The binder, a nanobody, covered a patch of loops, short strands and helices on an MBL fold metallo-hydrolase from Thermoplasmata. This surface was rich in aromatic side chains, with charged residues among them.

Target: MFFYHCSCFIEIFNLILYFVCHGDDNINKEKNFTIVEVKRFLGFAFESNVYLIKADKIAIIDTGTGFYSDSLIKEIGTENIDYIILTHEHFDHCGGVKALKEISNAKVMAHKNASETLEKGLDWSASLFNAVQPKISIDRKLDDSDTIDLGNVILKVIYTPGHSKGSMCLYDEGSKSLFSGDTIFAYGGLGRTDFFGGNREELKKSVRKLASLQVNNLYPGHGEFILNNGQSHIEMALKNLYWL

Starting nanobody: QVQLQESGGGLVQAGGSLRLSCTTSGFTSSTLAISWFRQAPGEEREFVGAIAWASGATYYADSVKGRFTISRDNAKNTFYLQMNSLKTEDTAVYYCAAMETLGPTDPPRGSTDYWGQGTQVTVSS

Computed backbone of the complex, before any changes:
């Protein structure tokens, strides 16, 4: 008895490669396999992680502060980025958008509840870095359950307020991968809610919403990512809501 | 380890003024901001305002903007919340807090930031 589970992961110095079985569950047919490359660029100190998804369309999830954009661009190489997707409106996730748009024609996407703050440069978090919050045009304002079609990968938007008003996660059903932003971190970590824009009760609801998903891979906005065991980390986060 | 202590709370008439102090010690290189929060009985903790550690930039909730001012005195390691034109709905326990990280916190709390014990402000009509 064979299960067609086509997720395979290779980590080489911040490079994550995984294979997604494309489109066909019929054992009697020739399988189509597409290599989907997910690169994590580790955020130092206060930087967000940045994830590059090399699917039929190329997406970047979050952008850091922009302070290290030259290094990020060098590691991306010559790829034409189709989408920049922001998990939320904080400066350490959106600060690099300008630099990435200078090297690409990328469309910028964010949840609708993050979009006004991003477009008007209203989020105060840039001042924590002695910087000015950038004004960022949002090409597509997303709602809960919307999908972002990368061809061989479809990302589902999950609205997860609590860390910020505009926080969202992105879920790839094909690989059971969750890009969790700052809602859930590895080892049961939770986004802070005692900062401006935070809401403790909304975070609890959002974490319970995420607990209904089947998650193999957890890609958080800060710190370590988890392969093949993401579900246990979400379960730890759910238990930790008791302490919140 | 950062330690914070609020003082200056008390009873004040509506329309009056009060100045809270937050004395701080034990700073780390990771301190990002000093924030003020308040909590009325039966309500969730509400953000009031913050001052960025490095830049000194301030930010205020809409409910207090124009009435409250945050400042600091580095010589005394003290942050102040000046509250003017007080309203009865400003009645709460006021807390100062040090924000030390934007990223993952070590469970179980979901935060590693430091909080003071709070000081009561009561605004009478």

All structures and outcomes were computed rather than measured, with each ranking reflecting how a structure predictor judged that mutant's interface. Numbering runs sequentially along each chain, without an antibody scheme.

## Mutant 1: A52K/G110V

The binder's A52, in CDR2, rested against target W124 and L128, while G110 in CDR3 had no steady partner. The mutant ranked worse than the start and could not be placed reliably. Lysine may have been too long for that hydrophobic spot.

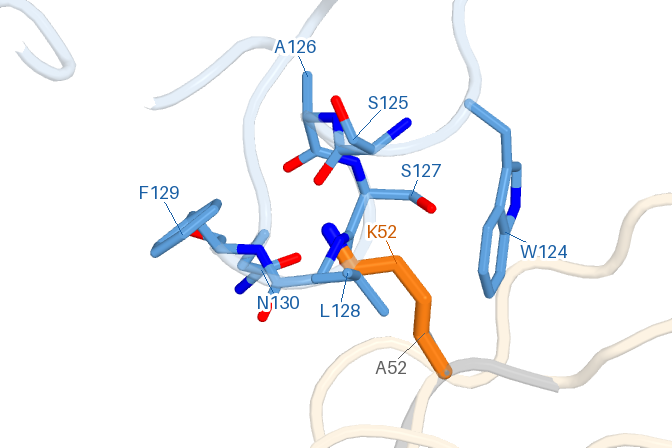
A52K on the earlier pose near target W124 and L128, with the old side chain gray, the new orange and target residues blue. Here and below, any dashes link polar atoms that lie close in one sampled model; the discussion ignores those that don't recur across predictions.

## Mutant 2: P104Y/P108H

In CDR3, P104 lay against target F185 and H222, and P108 against W243. The ranking hardly moved, and neither substitution was kept. Y104 held the same partners, while H108 only grazed target N240. The binder shifted and gained backbone hydrogen bonds to target R192 and L190, perhaps offsetting the lost tryptophan contact.

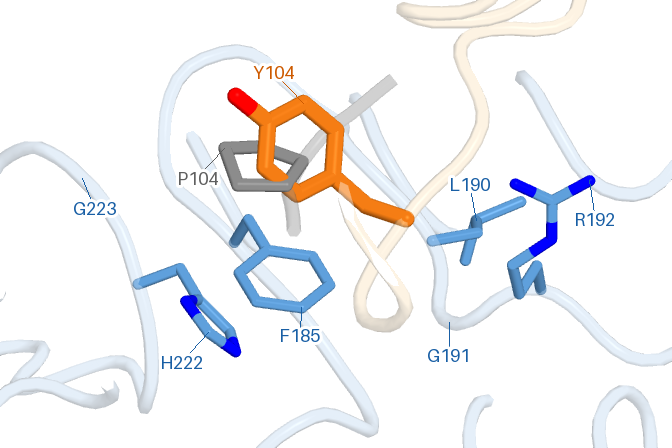
P104Y beside target F185 and H222.

## Mutant 3: A57Y/P104A/R109Y

Besides P104 on target F185 and H222, this changed two peripheral residues: CDR2's A57 brushed target W124 and S127, and CDR3's R109 brushed W243. It ranked about level with the start, which was retained. No dependable pose emerged to explain why.

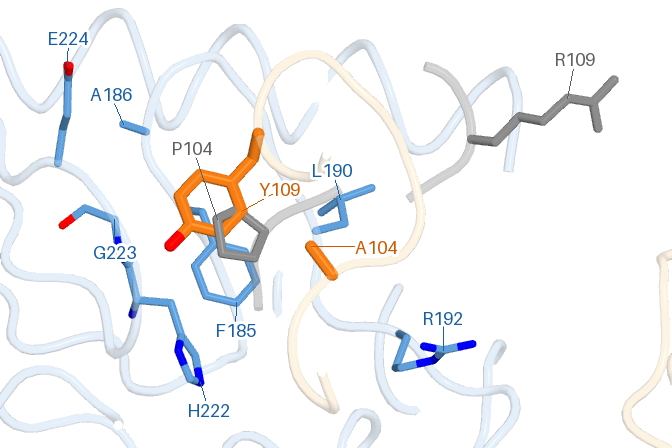
P104A and R109Y, with target F185, H222 and E224.

## Mutant 4: A52V/P104L

Larger hydrophobic side chains replaced A52, next to target W124 and L128, and P104, next to F185 and H222. This pair ranked worse. Its placement was uncertain, but since position 104 had accepted both tyrosine and alanine, crowding by the branched valine seemed the likelier cause.

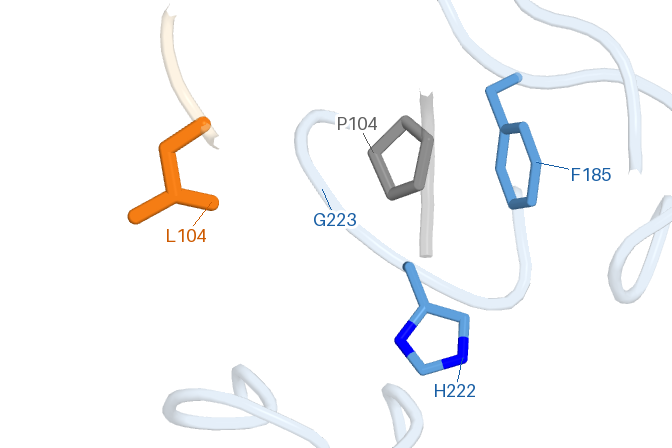
P104L overlaid on the earlier pose, near target F185 and H222.

## Mutant 5: A52Y/P108M

An aromatic ring replaced the A52 methyl that met target W124 and L128, and flexible methionine replaced the proline on target W243. The result ranked worse, with no trustworthy pose. Every enlargement of A52 had now accompanied a decline, suggesting limited room, although none was tested alone.

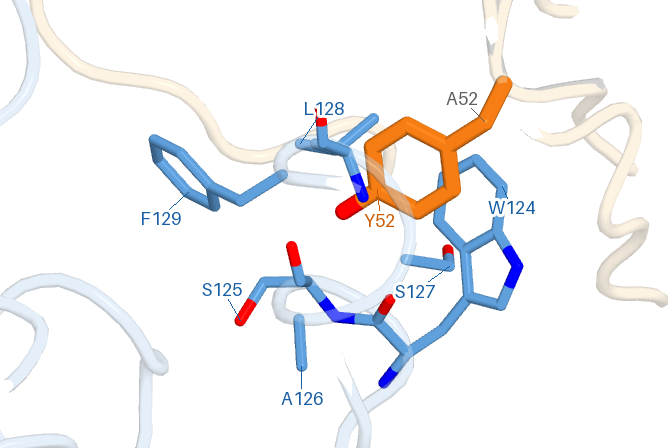
A52Y overlaid on the earlier pose, near target W124, S127 and L128.

## Mutant 6: I51P/S55G/T101I

In CDR2, I51 skimmed target W124, while S55 hydrogen-bonded to the S127 backbone and touched N130. The backbone of CDR3's T101 bonded to target R192. The mutant ranked worse, and its contacts were unresolved. Glycine removed a bonding hydroxyl and proline may have distorted the strand entering CDR2, but the effects could not be separated.

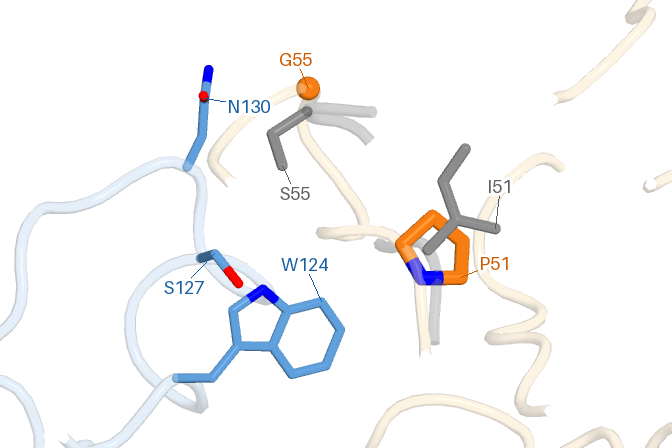
S55G and I51P on the earlier pose, with target W124, S127 and N130.

## Mutant 7: M99N/D113Y

Near the two ends of CDR3, M99 leaned on target R192 and F195, and D113 formed a salt bridge with R192 while lying near the like-charged D194. Replacing both ranked worse and left the pose in doubt. Giving up nonpolar packing and a charge pair around the same arginine was a plausible cost.

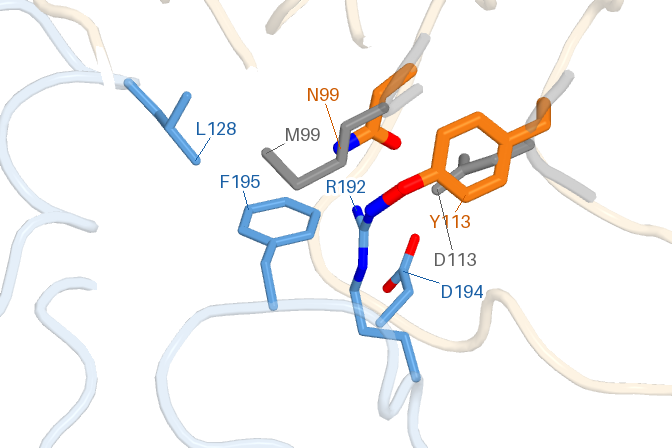
D113Y and M99N, with target R192, D194 and F195.

## Mutant 8: T105V/P107L

These CDR3 residues made only glancing contact, T105 with target G189 and L190, and P107 with Y187, G188 and N240. The mutant ranked better and became the best design so far.

V105 made a backbone-to-backbone hydrogen bond with target L190 and pressed against R192. L107 bonded through its backbone to target N240 and nestled against N240, W243 and L244. Elsewhere, binder S30, A50 and L102 gained packing with target F46, F195 and L128, respectively. The more hydrophobic loop probably seated more closely, though neither substitution could be credited alone.

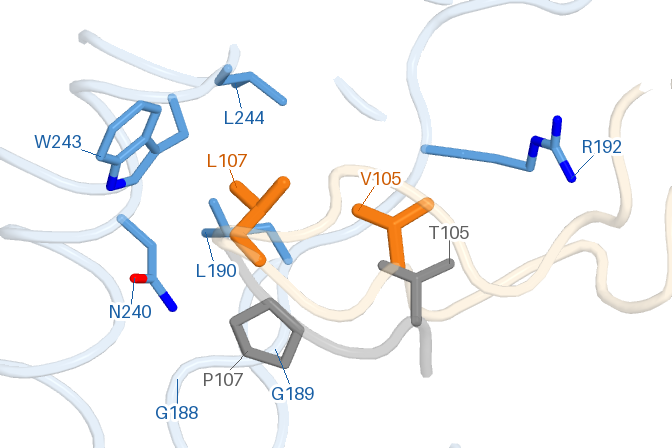
P107L and T105V among target L190, R192, N240, W243 and L244.

## Mutant 9: G103A/L107P

CDR3's G103 shared a backbone hydrogen bond with target R192, and L107 covered target N240, W243 and L244. Against mutant 8, this ranked worse, and no reliable pose was found. Glycine permits backbone angles that alanine disfavors, so G103A may have strained the loop. The restored proline's share was unclear.

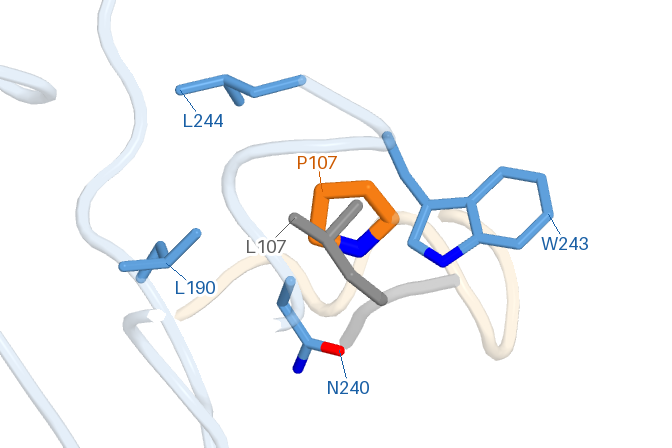
L107P beside target N240, W243 and L244.

## Mutant 10: S35G/A50S/L102V

Target F195 was touched lightly by CDR1's S35 and more fully by CDR2's A50, while CDR3's L102 sat against target L128 and F129. The combination ranked far worse, with no settled placement. A polar group at 50 and a shorter side chain at 102 may both have suited this greasy patch poorly.

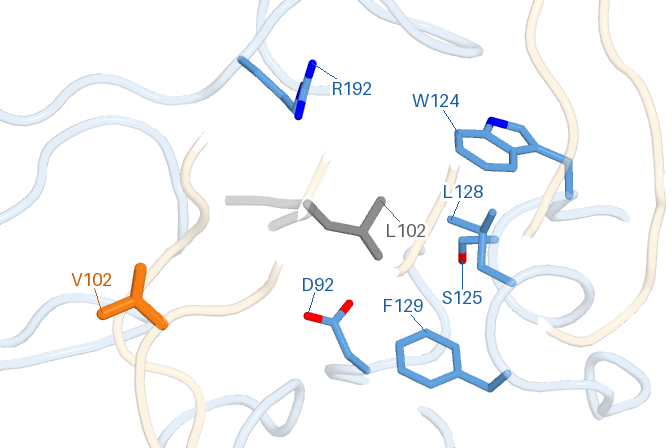
L102V on the earlier pose, near target L128 and F129.

## Mutant 11: S35R/L107P

S35 only just reached target F195, whereas L107 engaged target N240, W243 and L244. This mutant ranked better than mutant 8, and both substitutions were carried forward.

R35 formed a salt bridge with target D194 and hydrogen-bonded to its backbone, despite the nearby positive R192. P107 rested on target L190 and W243. Binder F47 moved from target F195 to F196, A50 left F195, and L102 reached H90. The new charge pair was the likeliest benefit, since proline merely restored the starting residue, but S35R was never isolated.

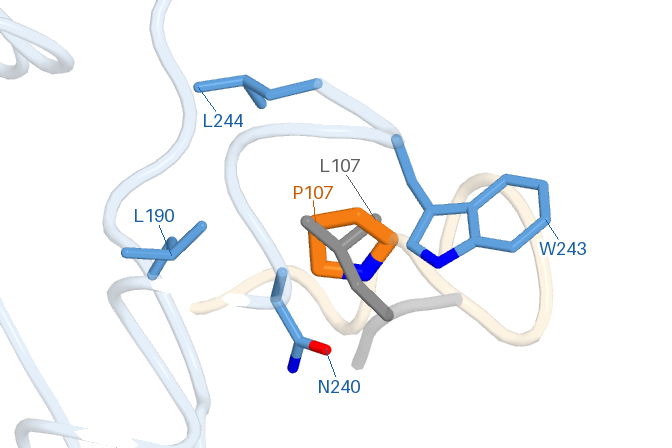
L107P with target L190, N240 and W243.

## Mutant 12: L102I/G103A

L102 now lay among target H90, L128, F129 and F195, and G103 bonded to the backbone of target R192. The mutant ranked far worse than mutant 11 and could not be positioned with confidence. A second decline involving G103A strengthened the suspicion that the loop needed glycine, without excluding an effect of isoleucine.

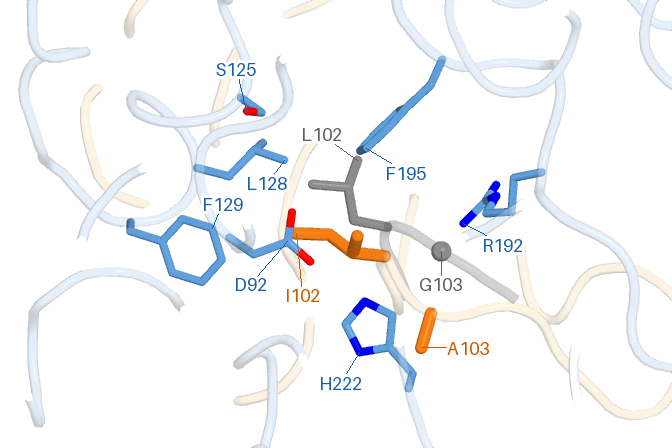
L102I and G103A near target L128, F129, R192 and F195.

## Mutant 13: A50I/T101S/L102I

A50 grazed target W124, the T101 backbone bonded to target R192, and L102 contacted target H90, L128, F129 and F195. Together the substitutions ranked far better, giving a new best design so far.

I50 reached both W124 and F196 of the target, while S101 and I102 kept their predecessors' partners. Binder A52 lost its contact with W124, and M99 its contact with L128. Filling the space beside two aromatic rings was the most visible explanation, though the other substitutions may have contributed. The tolerance of I102 here also pointed to G103A as the trouble in mutant 12.

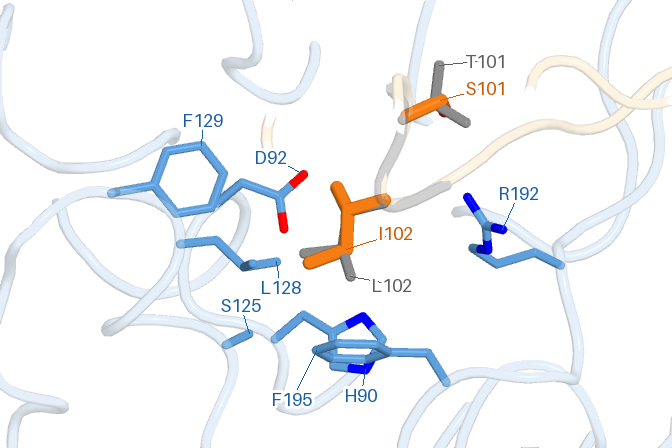
L102I and T101S amid target H90, L128, F129, R192 and F195.

## Mutant 14: P104Y/P107F/D113S

P104 met target F185 and H222, P107 met L190 and W243, and D113 paired with R192. Compared with mutant 13, this ranked far worse. Y104 kept its partners and F107 touched target W243 and L244, but S113 had no steady contact, and binder V105 and P108 lost packing with L190 and N240. Because tyrosine at 104 had been tolerated, the missing salt bridge or the bulk at 107 seemed more likely responsible.

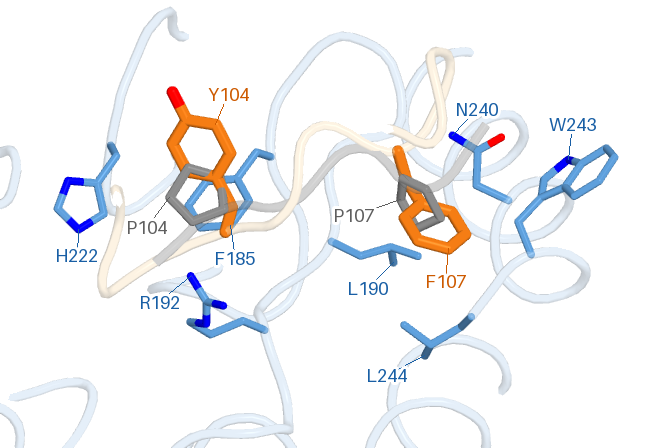
P104Y and P107F with target F185, H222, W243 and L244.

## Mutant 15: I50A/V105T/T112P

I50 spanned target W124 and F196, V105 engaged L190 and R192, and CDR3's T112 skimmed R192. The mutant ranked far worse and yielded no credible pose. The two reversions presumably surrendered hydrophobic packing, while proline may also have bent the loop's base.

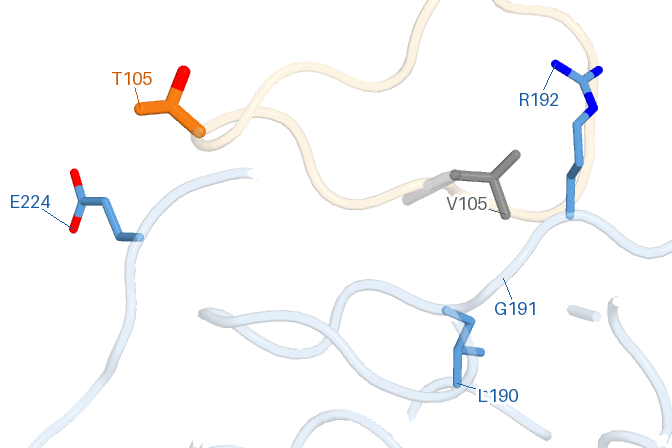
V105T on the earlier pose, beside target L190, G191 and R192.

## Mutant 16: M99F/V105M/P108S

Within CDR3, M99 contacted target R192 and F195, V105 contacted L190 and R192, and P108 contacted N240 and W243. This set ranked worse. F99 added target L128 and M105 added G191 and L244, but S108 only brushed W243. Losing proline's packing and rigidity may have outweighed the additions, or the larger side chains may have fitted awkwardly.

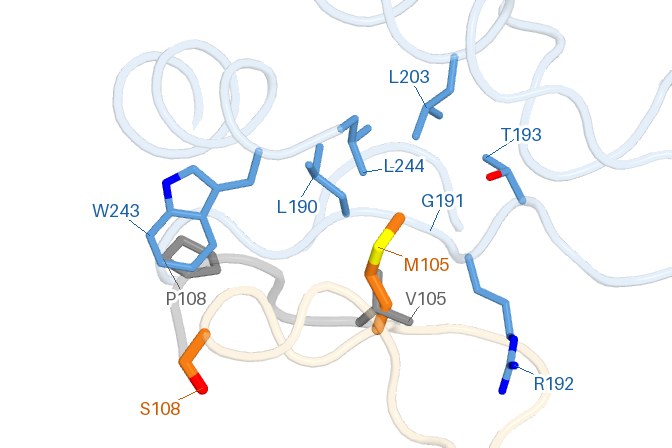
V105M and P108S near target L190, R192, W243 and L244.

## Mutant 17: S30R/R35L/S101Y

CDR1's S30 touched target F46, R35 paired with D194, and the S101 backbone bonded to R192. The mutant ranked far worse. In a shifted pose, R30 had no steady partner, L35 lay on target F195, and Y101 met target A45 and F46. The lost salt bridge and hydrogen bonds probably mattered more than the new packing.

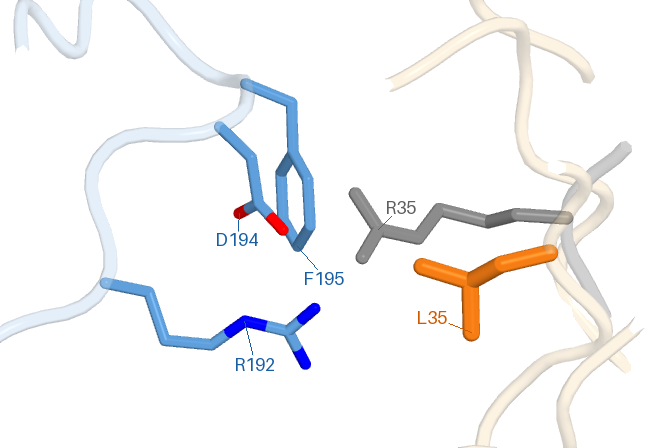
R35L beside target R192, D194 and F195.

## What the predictions favored

The overall best was mutant 13, which ranked far better than the start and had a moderately confident predicted interface. It carried S35R/A50I/T101S/L102I/T105V, with position 107 back at proline.

Its sequence: QVQLQESGGGLVQAGGSLRLSCTTSGFTSSTLAIRWFRQAPGEEREFVGIIAWASGATYYADSVKGRFTISRDNAKNTFYLQMNSLKTEDTAVYYCAAMESIGPVDPPRGSTDYWGQGTQVTVSS

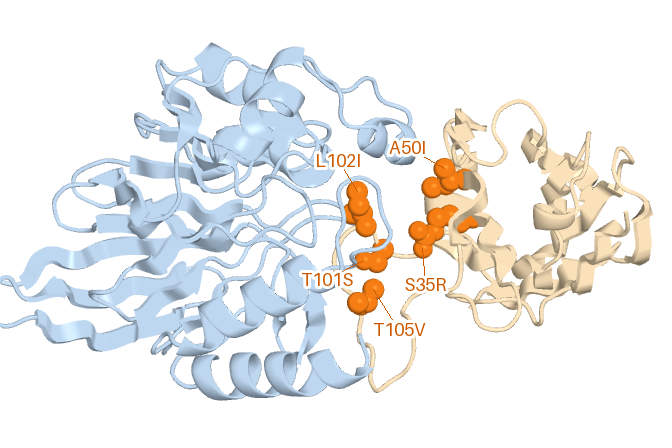
The whole final complex, with the target pale blue, the binder pale orange and side chains differing from the start as orange spheres.

The predictions favored complementary charges at the target's R192 and D194, supplied by binder D113 and R35. Around them they favored hydrophobic side chains of moderate size: I50 against target W124 and F196, leucine or isoleucine at 102 among H90, L128, F129 and F195, M99 on F195, and V105 on L190. Binder F47 and Y59 added aromatic packing, and S55 bonded to target S127.

In CDR3, the favored arrangement had a small residue at 101 and glycine at 103, both bonding through the backbone to target R192, with prolines at 107 and 108 against W243. Position 104 appeared permissive. The predictions argued against enlarging A52, replacing G103, removing either salt bridge, or trimming the hydrophobic residues at 50 and 102. Since every mutant combined substitutions, each of these preferences remained an inference.